Fitting a Nanobody to the Strands of an HMA Domain

How can a binder cover exposed hydrophobic side chains while accommodating the charges around them? This site poses that problem: its strands carry Ala11, Val47 and Leu49 alongside Lys13, Asp15, Asp42, Arg75 and Glu78, and burying a charge without a partner is costly. The target is an HMA domain-containing protein from Alphaproteobacteria, and the binder is a nanobody. All structures and changes in binding described here come from computation, not from experiment.

Target sequence: MAASAEPLTYALKVDGLACPFCTFGIEKQLGKIDGVDKLTTDLDSGVVLMTMKDGILLDKTKAEKAVEQAGFTLRGLEQVKTPASNVIEK

Starting nanobody: QVQLVESGGGLVQAGGSLRLSCAASGISPGYSGRAWYRQDPGKQRALVARIYGKNFIIYDDSVKGRFTISRDNAKNTVHLQMNSLKPEDTAVYYCNAYDFFTDRDYWGQGTQVTVSS

The predicted pose of the binder on its target:
């Protein structure tokens, strides 16, 4: 059971998303990760927005594996809901 | 070196408009997310709007329909058009770039927006 009551959104930068059918494959593999609520892919930027169910954190290793199994490369992963104050507080 | 420079802040009456701009250097437009955050005294910075690519956008619910984020990759500049401003929009606004390659956030110096009744 997750400790956070707030859904978290992650932006995944994915290289190799070059065609309309790429969206189906990447979202199918990412959708297998437990706790995924919503997936939206933008081919122009190569970014997948991934919203998790309340309080569930995305495991970067699972995300990277899912992207690789879909035939692409995960270049980076941003936690969008993380406040910038983490930079200040740390 | 990465540099982000904000401009366009100021004092405006409620109902008015401001356009914030953030010019970036030293960061690739293709491998960065760009955003505007606001900071109230004693509080953490909060996301106002974030953009990936040209049109893949997230807004905080409180600004939807009033604020518009856009980016000009040729000039490596991001804008925030702030319409129908309210006194509660008063804050220091920071532009942000998140570099996917280095997994790092970069911040501008902040620009004050003050909305009077």

Numbering is sequential along each chain and follows no antibody scheme. Every substitution is made in the binder, on the best design so far, called the baseline.

Design 1. In CDR3, Tyr98 hydrogen-bonds to the target's Leu77 backbone and lies against Glu78, while Phe100 covers the target's Ala11, Lys13, Val47 and Gly76. True or false: with p.Tyr98Phe/p.Phe100Tyr, the binder no longer binds as well as the baseline.

Prediction: True, it binds less well. Phe98 contacts the target's Leu77 and Glu78 without the hydrogen bond, and Tyr100 retains only Lys13. The added hydroxyl may suit that largely nonpolar patch poorly, though either substitution could be responsible.

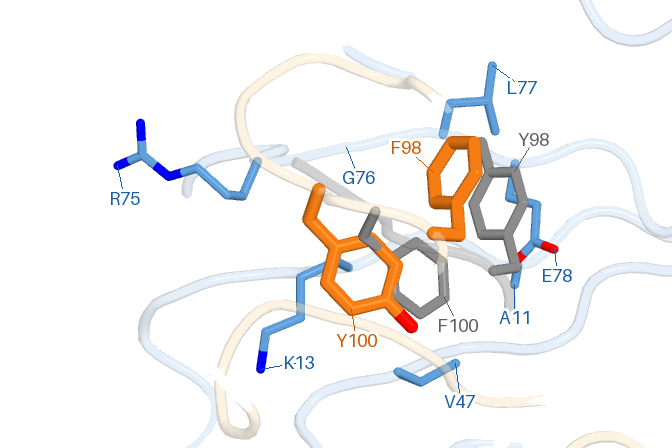
Substitutions p.Tyr98Phe/p.Phe100Tyr, with old side chains in gray, new ones in orange, and target residues including Lys13, Leu77 and Glu78 in blue. Each close-up shows one of several predicted models, with close polar atoms joined by dashes; a bond that most other predictions lack is treated as absent in the text.

Design 2. In CDR2, Arg50 forms a salt bridge with the target's Glu78 and touches Val80, and Ile58 rests on the target's Leu49. Is the p.Arg50Lys/p.Ile58Leu variant a weaker or stronger partner?

Prediction: Stronger, it appears, and it becomes the baseline. Lys50 keeps the salt bridge, and Leu58 meets the target's Ile88. The binder's Ile57 and Tyr59 now engage the target's Glu89, and its Asp103 pairs with the target's Lys60. This broader interface may explain the gain.

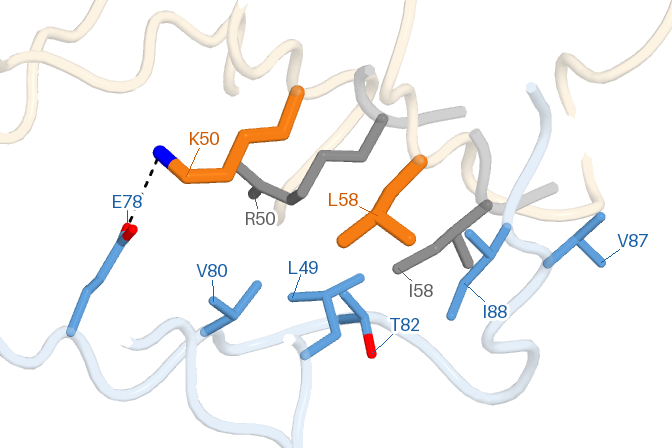
Substitutions p.Arg50Lys/p.Ile58Leu near the target's Leu49, Glu78 and Ile88.

Design 3. Tyr52 in CDR2 covers the target's Ala11 and Val47 and hydrogen-bonds to Glu78. Phe100 contacts the target's Ala11, Lys13 and Gly76. Is binding diminished in the p.Tyr52Leu/p.Phe100Val variant?

Prediction: Yes, greatly, and no reliable complex emerges. Smaller aliphatic side chains probably cannot replace both rings, and leucine offers no hydrogen bond.

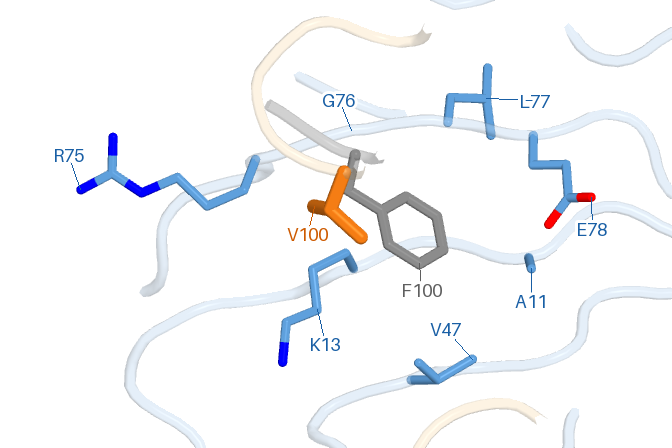
Substitution p.Phe100Val, overlaid on the earlier pose, near the target's Ala11, Lys13 and Val47.

Design 4. The backbone of Gly30 in CDR1 hydrogen-bonds to the target's Lys13, and Leu58 touches the target's Ile88. Suppose p.Gly30Asp/p.Leu58Phe were present. Would the binder become poorer?

Prediction: No, about as good as before, so the baseline stays. Asp30 keeps the backbone bond. Phe58 reaches the target's Leu49, Val80, Thr82 and Val87, but contacts with its Glu89 and Lys60 disappear, perhaps offsetting the new packing.

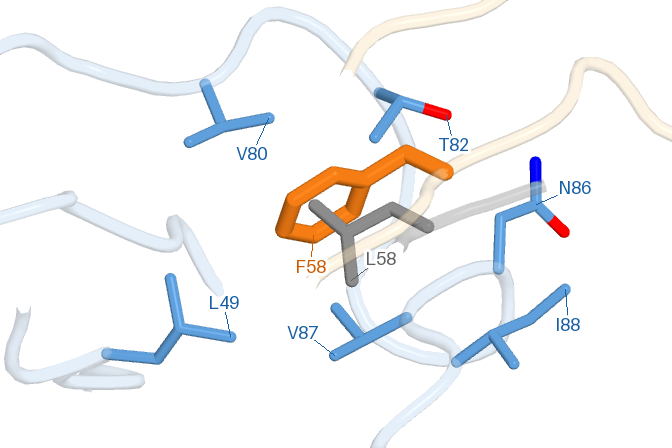
Substitution p.Leu58Phe near the target's Leu49, Val80, Thr82 and Val87.

Design 5. Asn55 in CDR2 only grazes the target's Glu89 and Lys90, whereas Phe100 lies on the target's Ala11, Lys13 and Gly76. True or false: p.Asn55Glu/p.Phe100Asn leaves the binder weaker than the baseline.

Prediction: True, far weaker, with no dependable binding position. Replacing a well-packed ring with a small polar amide seems the likelier cause, although the added charge may contribute.

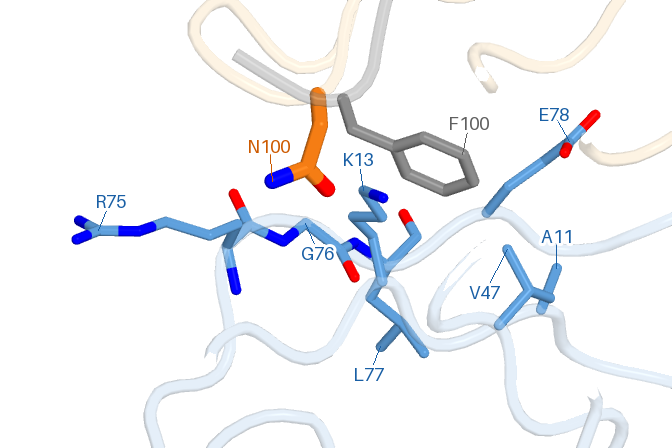
Substitution p.Phe100Asn, overlaid on the earlier pose, near the target's Ala11, Lys13 and Gly76.

Design 6. Leu58 touches the target's Ile88. Tyr98 lies against the target's Leu77 and Glu78, hydrogen-bonding to the former's backbone. Is the p.Leu58Tyr/p.Tyr98Thr variant a weaker or stronger partner?

Prediction: Much weaker, it appears, and its placement is uncertain. Position 58 has already accepted a ring, so suspicion falls on Thr98, probably too short to do tyrosine's job.

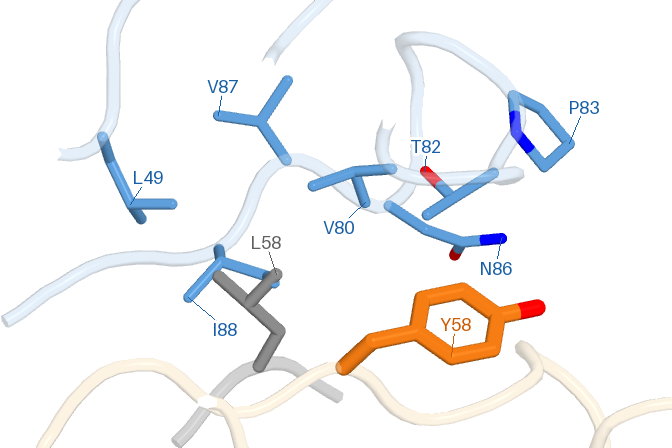
Substitution p.Leu58Tyr near the target's Leu49, Val80 and Ile88.

Design 7. Tyr52 contacts the target's Ala11, Val47 and Glu78, and Tyr59 leans on the target's Glu89. Is binding diminished in the p.Tyr52Ser/p.Tyr59Asp variant?

Prediction: Yes, severely, and no convincing complex forms. Serine has a hydroxyl but lacks tyrosine's reach and surface, while Asp59 may repel the target's Glu89.

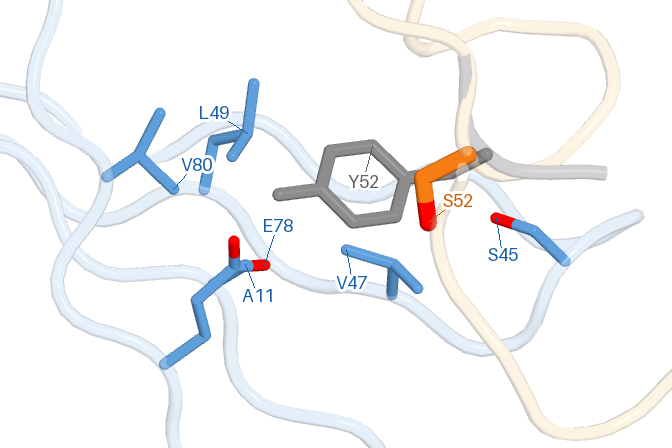
Substitution p.Tyr52Ser, overlaid on the earlier pose, near the target's Ala11, Val47 and Glu78.

Design 8. Tyr98 engages the target's Leu77 and Glu78, while Phe101 in CDR3 has no consistent partner. Suppose p.Tyr98Phe/p.Phe101Leu were present. Would the binder become poorer?

Prediction: No, a better one, which becomes the baseline. Phe98 keeps the packing without the hydrogen bond, Leu101 meets the target's Arg75, and Phe100 regains the target's Val47. Leucine may fit along the hydrocarbon part of that arginine. The result also points to Tyr100 as the likelier problem in design 1.

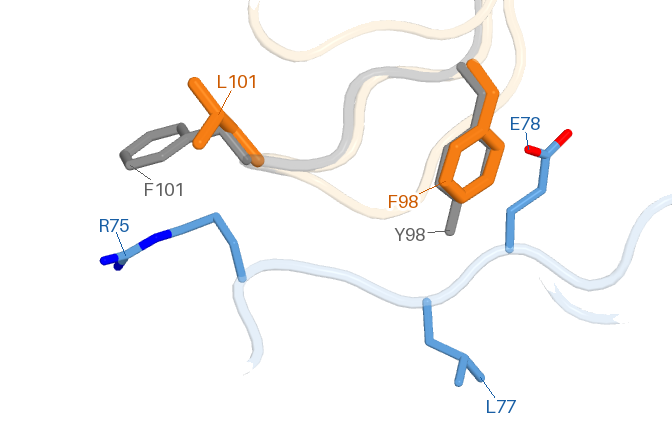
Substitutions p.Tyr98Phe/p.Phe101Leu near the target's Arg75, Leu77 and Glu78.

Design 9. Phe98 rests on the target's Leu77 and Glu78, and Phe100 on its Ala11, Lys13, Val47 and Gly76. True or false: with p.Phe98Leu/p.Phe100Glu, the binder falls below the baseline.

Prediction: True, far below, with no trustworthy pose. Glutamate could in principle pair with the target's Lys13, but losing both rings and placing a charge on nonpolar surface probably costs much more.

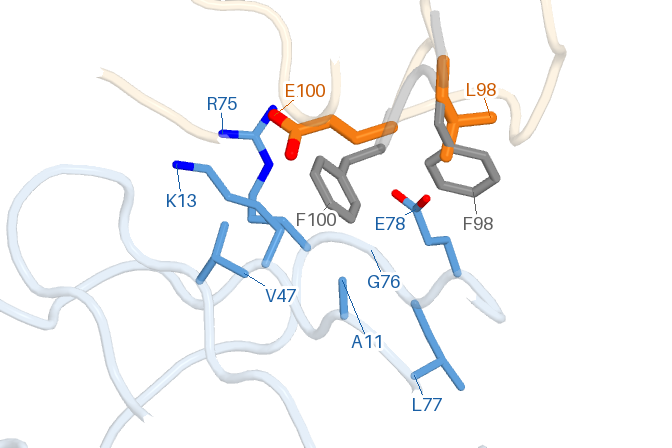
Substitutions p.Phe98Leu/p.Phe100Glu near the target's Lys13, Val47 and Glu78.

Design 10. In this baseline, Asn55 touches the target's Lys90, and Leu58 contacts its Leu49, Asn86 and Ile88. Is the p.Asn55Asp/p.Leu58Pro variant a weaker or stronger partner?

Prediction: Weaker, it appears. Asp55 finds no lasting partner, and Pro58 merely brushes the target's Leu49. Proline restricts the backbone and may distort this stretch, as the binder's Phe56 also loses the target's Ile88.

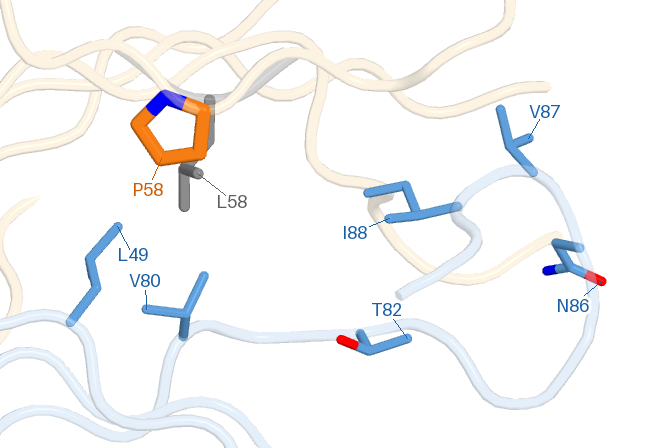
Substitution p.Leu58Pro near the target's Leu49, Asn86 and Ile88.

Design 11. Phe56 in CDR2 spans the target's Thr40, Asp42, Val47, Leu49, Ile88 and Lys90. Ile57 shares a backbone hydrogen bond with the target's Glu89. Is binding diminished in the p.Phe56Trp/p.Ile57Asn variant?

Prediction: Yes, diminished. Trp56 adds the target's Thr41 and Val48 but gives up Ile88 and Lys90, while Asn57 loses steady contact. The larger ring may displace the target's tail, or asparagine may support the backbone pairing poorly.

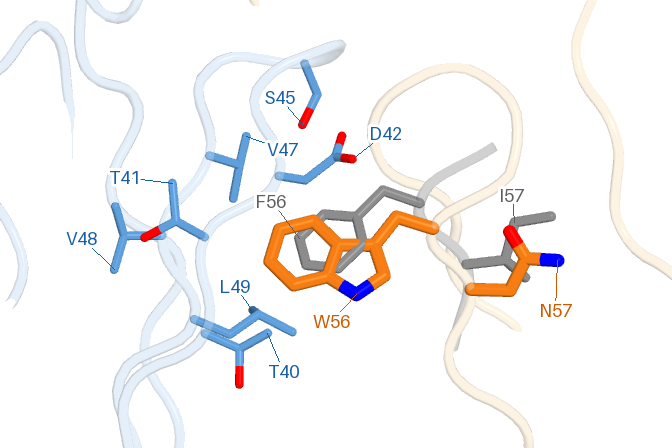
Substitutions p.Phe56Trp/p.Ile57Asn near the target's Thr40, Asp42, Val47 and Leu49.

Design 12. Asn55 sits against the target's Lys90, and Leu58 against its Leu49, Asn86 and Ile88. Suppose p.Asn55His/p.Leu58Ile were present. Would the binder become poorer?

Prediction: No, about as good, and the baseline is kept. Both new side chains retain the same partners, suggesting that these positions tolerate chemically similar replacements.

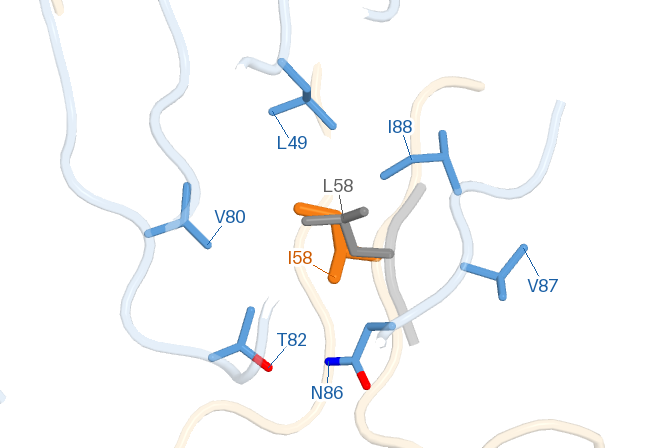
Substitution p.Leu58Ile near the target's Leu49, Asn86 and Ile88.

Design 13. Gly30 bonds through its backbone to the target's Lys13. Asp103 in CDR3 forms a salt bridge with the target's Lys60 and a hydrogen bond to its Leu77 backbone. True or false: with p.Gly30Ala/p.Asp103Tyr, the binder no longer matches the baseline.

Prediction: False; it binds about as well, and the baseline stands. Both hydrogen bonds survive. Tyr103 lies against the target's Lys60, Gly76 and Leu77, so packing may compensate for the lost salt bridge.

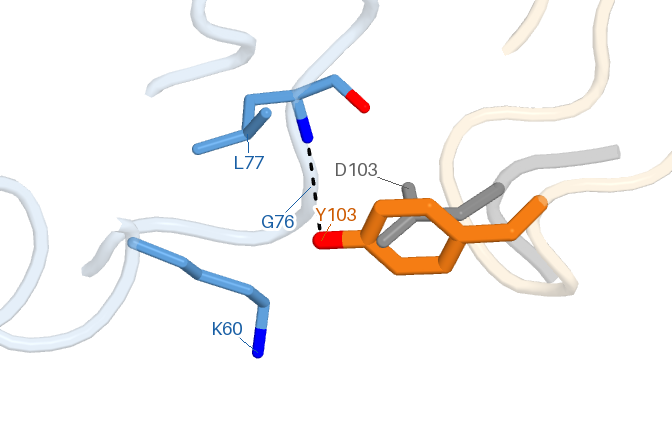
Substitution p.Asp103Tyr near the target's Lys60, Gly76 and Leu77.

Design 14. Tyr59 touches the target's Glu89, and Phe100 covers its Ala11, Lys13, Val47 and Gly76. Is the p.Tyr59Asn/p.Phe100Tyr variant a weaker or stronger partner?

Prediction: Far weaker, it appears. Asn59 shifts to the target's Asn86, and Tyr100 again retains only Lys13. The binder's Tyr31 also loses its hydrogen bond to the target's Asp15. The echo of design 1 suggests that a hydroxyl at position 100 unseats the ring, though Asn59 may add to the loss.

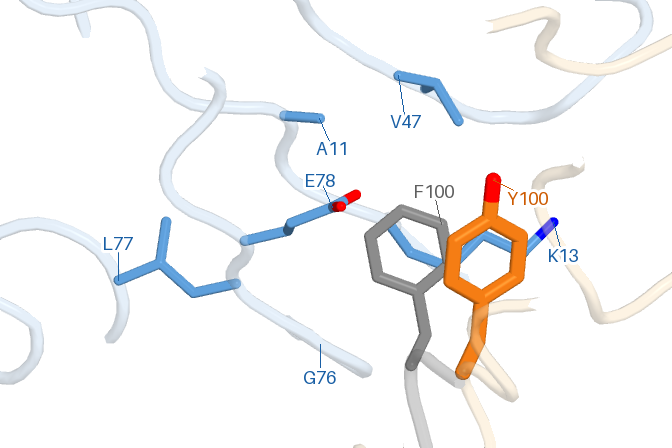
Substitution p.Phe100Tyr near the target's Ala11, Lys13 and Val47.

Design 15. Tyr59 lies on the target's Glu89, and Phe98 on its Leu77 and Glu78. Is binding diminished in the p.Tyr59Asp/p.Phe98Leu variant?

Prediction: Yes, sharply. Asp59 only skims the target's Ile88, and Leu98 keeps Glu78 alone. Phe100 also slips off the target's Ala11. Charge repulsion at position 59 and reduced coverage at 98 are both plausible causes.

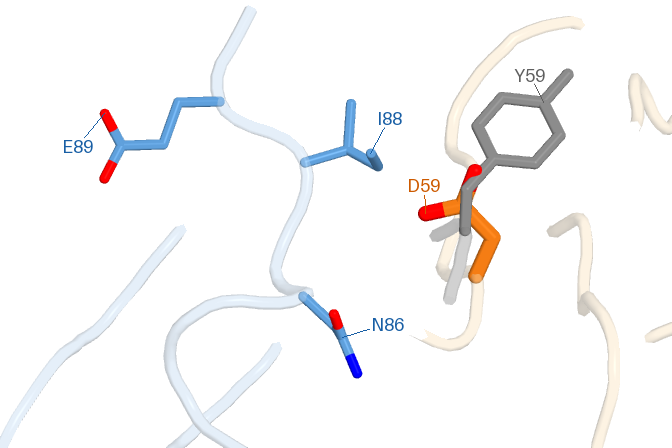
Substitution p.Tyr59Asp near the target's Asn86, Ile88 and Glu89.

Design 16. Tyr52 covers the target's Ala11 and Val47 and hydrogen-bonds to Glu78, while Ile57 pairs with the target's Glu89 backbone. Suppose p.Tyr52Ile/p.Ile57Met were present. Would the binder become poorer?

Prediction: Yes, a poorer one. Ile52 contacts the target's Ala11, Val47 and Val80 but cannot bond to Glu78, and Met57 loses the backbone pairing. Hydrophobic contact alone seems not to make up for these hydrogen bonds.

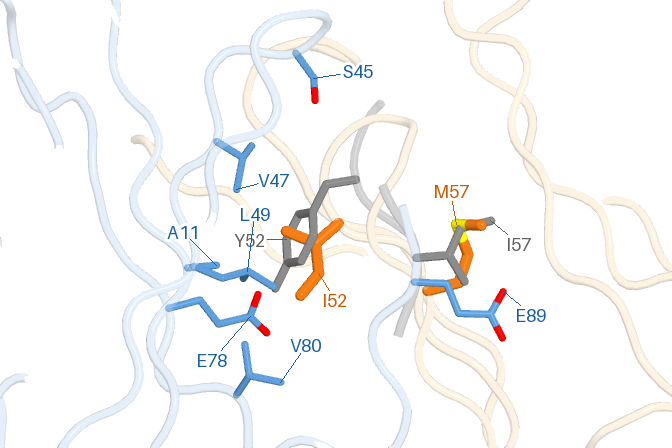
Substitutions p.Tyr52Ile/p.Ile57Met near the target's Ala11, Val47, Glu78 and Glu89.

Design 17. Phe100 covers the target's Ala11, Lys13, Val47 and Gly76, and Leu101 touches its Arg75. True or false: with p.Phe100Leu/p.Leu101Phe, the binder no longer binds as well as the baseline.

Prediction: True, it binds far less well and has no reliable pose. Earlier baselines tolerate Phe101, so Leu100 is the likelier cause. This patch seems to need a flat ring as well as hydrophobicity.

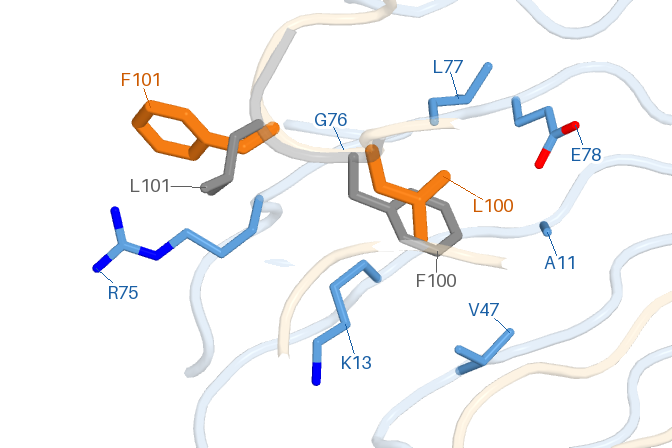
Substitutions p.Phe100Leu/p.Leu101Phe near the target's Ala11, Lys13, Val47 and Arg75.

Design 18. Phe56 spans the target's Thr40, Asp42, Val47, Leu49, Ile88 and Lys90, and Phe98 contacts its Leu77 and Glu78. Is the p.Phe56Ile/p.Phe98Tyr variant a weaker or stronger partner?

Prediction: Stronger, it appears, and it becomes the baseline. Ile56 keeps the target's Asp42, Val47 and Leu49, and Tyr98 restores the hydrogen bond to its Leu77 backbone, although Asp103 loses its bonds to the target. The binder's Lys54 and Asn55 gain contacts with the target's Asp44 and Asp42, respectively. A smaller residue at 56 may let CDR2 settle closer, but neither substitution is tested alone.

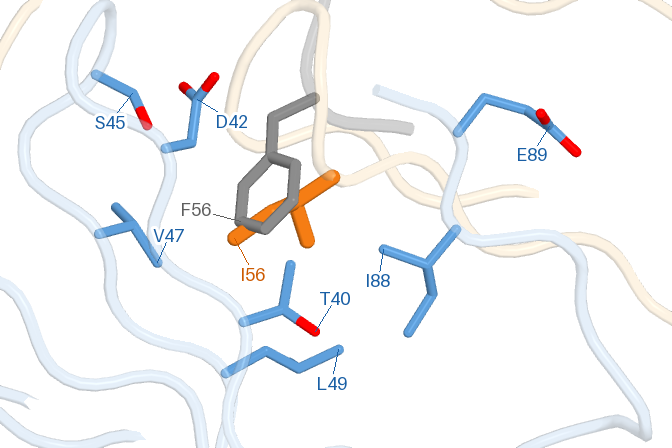
Substitution p.Phe56Ile near the target's Asp42, Val47 and Leu49.

Design 18 is the best overall, with a confidently modelled interface and far better predicted binding than the start. It carries p.Arg50Lys/p.Ile58Leu/p.Phe56Ile/p.Phe101Leu, with position 98 back to tyrosine.

Final nanobody: QVQLVESGGGLVQAGGSLRLSCAASGISPGYSGRAWYRQDPGKQRALVAKIYGKNIILYDDSVKGRFTISRDNAKNTVHLQMNSLKPEDTAVYYCNAYDFLTDRDYWGQGTQVTVSS

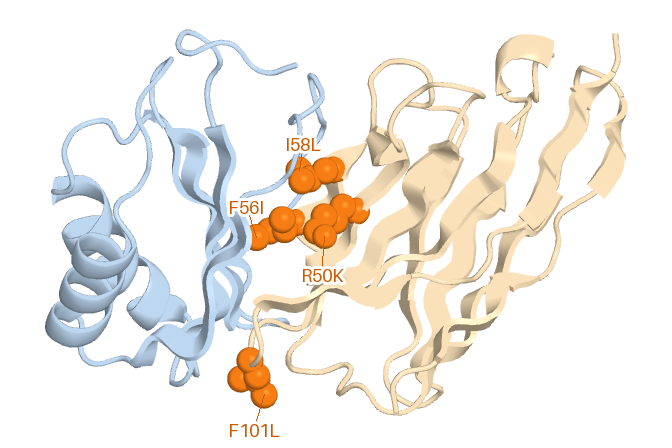
The whole final complex, with the target pale blue, the binder pale orange and side chains that differ from the start as orange spheres.

What does this target want? Because substitutions come in pairs, each preference is an inference. The predictions favor phenylalanine at binder position 100, over the target's Ala11, Lys13, Val47 and Gly76. They favor tyrosine at 52, combining hydrophobic cover with a hydrogen bond to the target's Glu78, and either tyrosine or phenylalanine at 98.

Around this aromatic core, the favored binder has Lys50 paired with the target's Glu78, Ile56 on its Val47 and Leu49, and Leu101 on its Arg75. Tyr31, never varied, contacts the target's Lys13, Asp15 and Arg75. Position 58 accepts leucine, isoleucine or phenylalanine, and positions 30 and 103 appear tolerant.

The predictions argue against smaller or more polar residues at 100, tyrosine included, and against removing the rings at 52, 59 or 98. They also disfavor the designs that replace Ile57, enlarge position 56 to tryptophan or put proline at 58.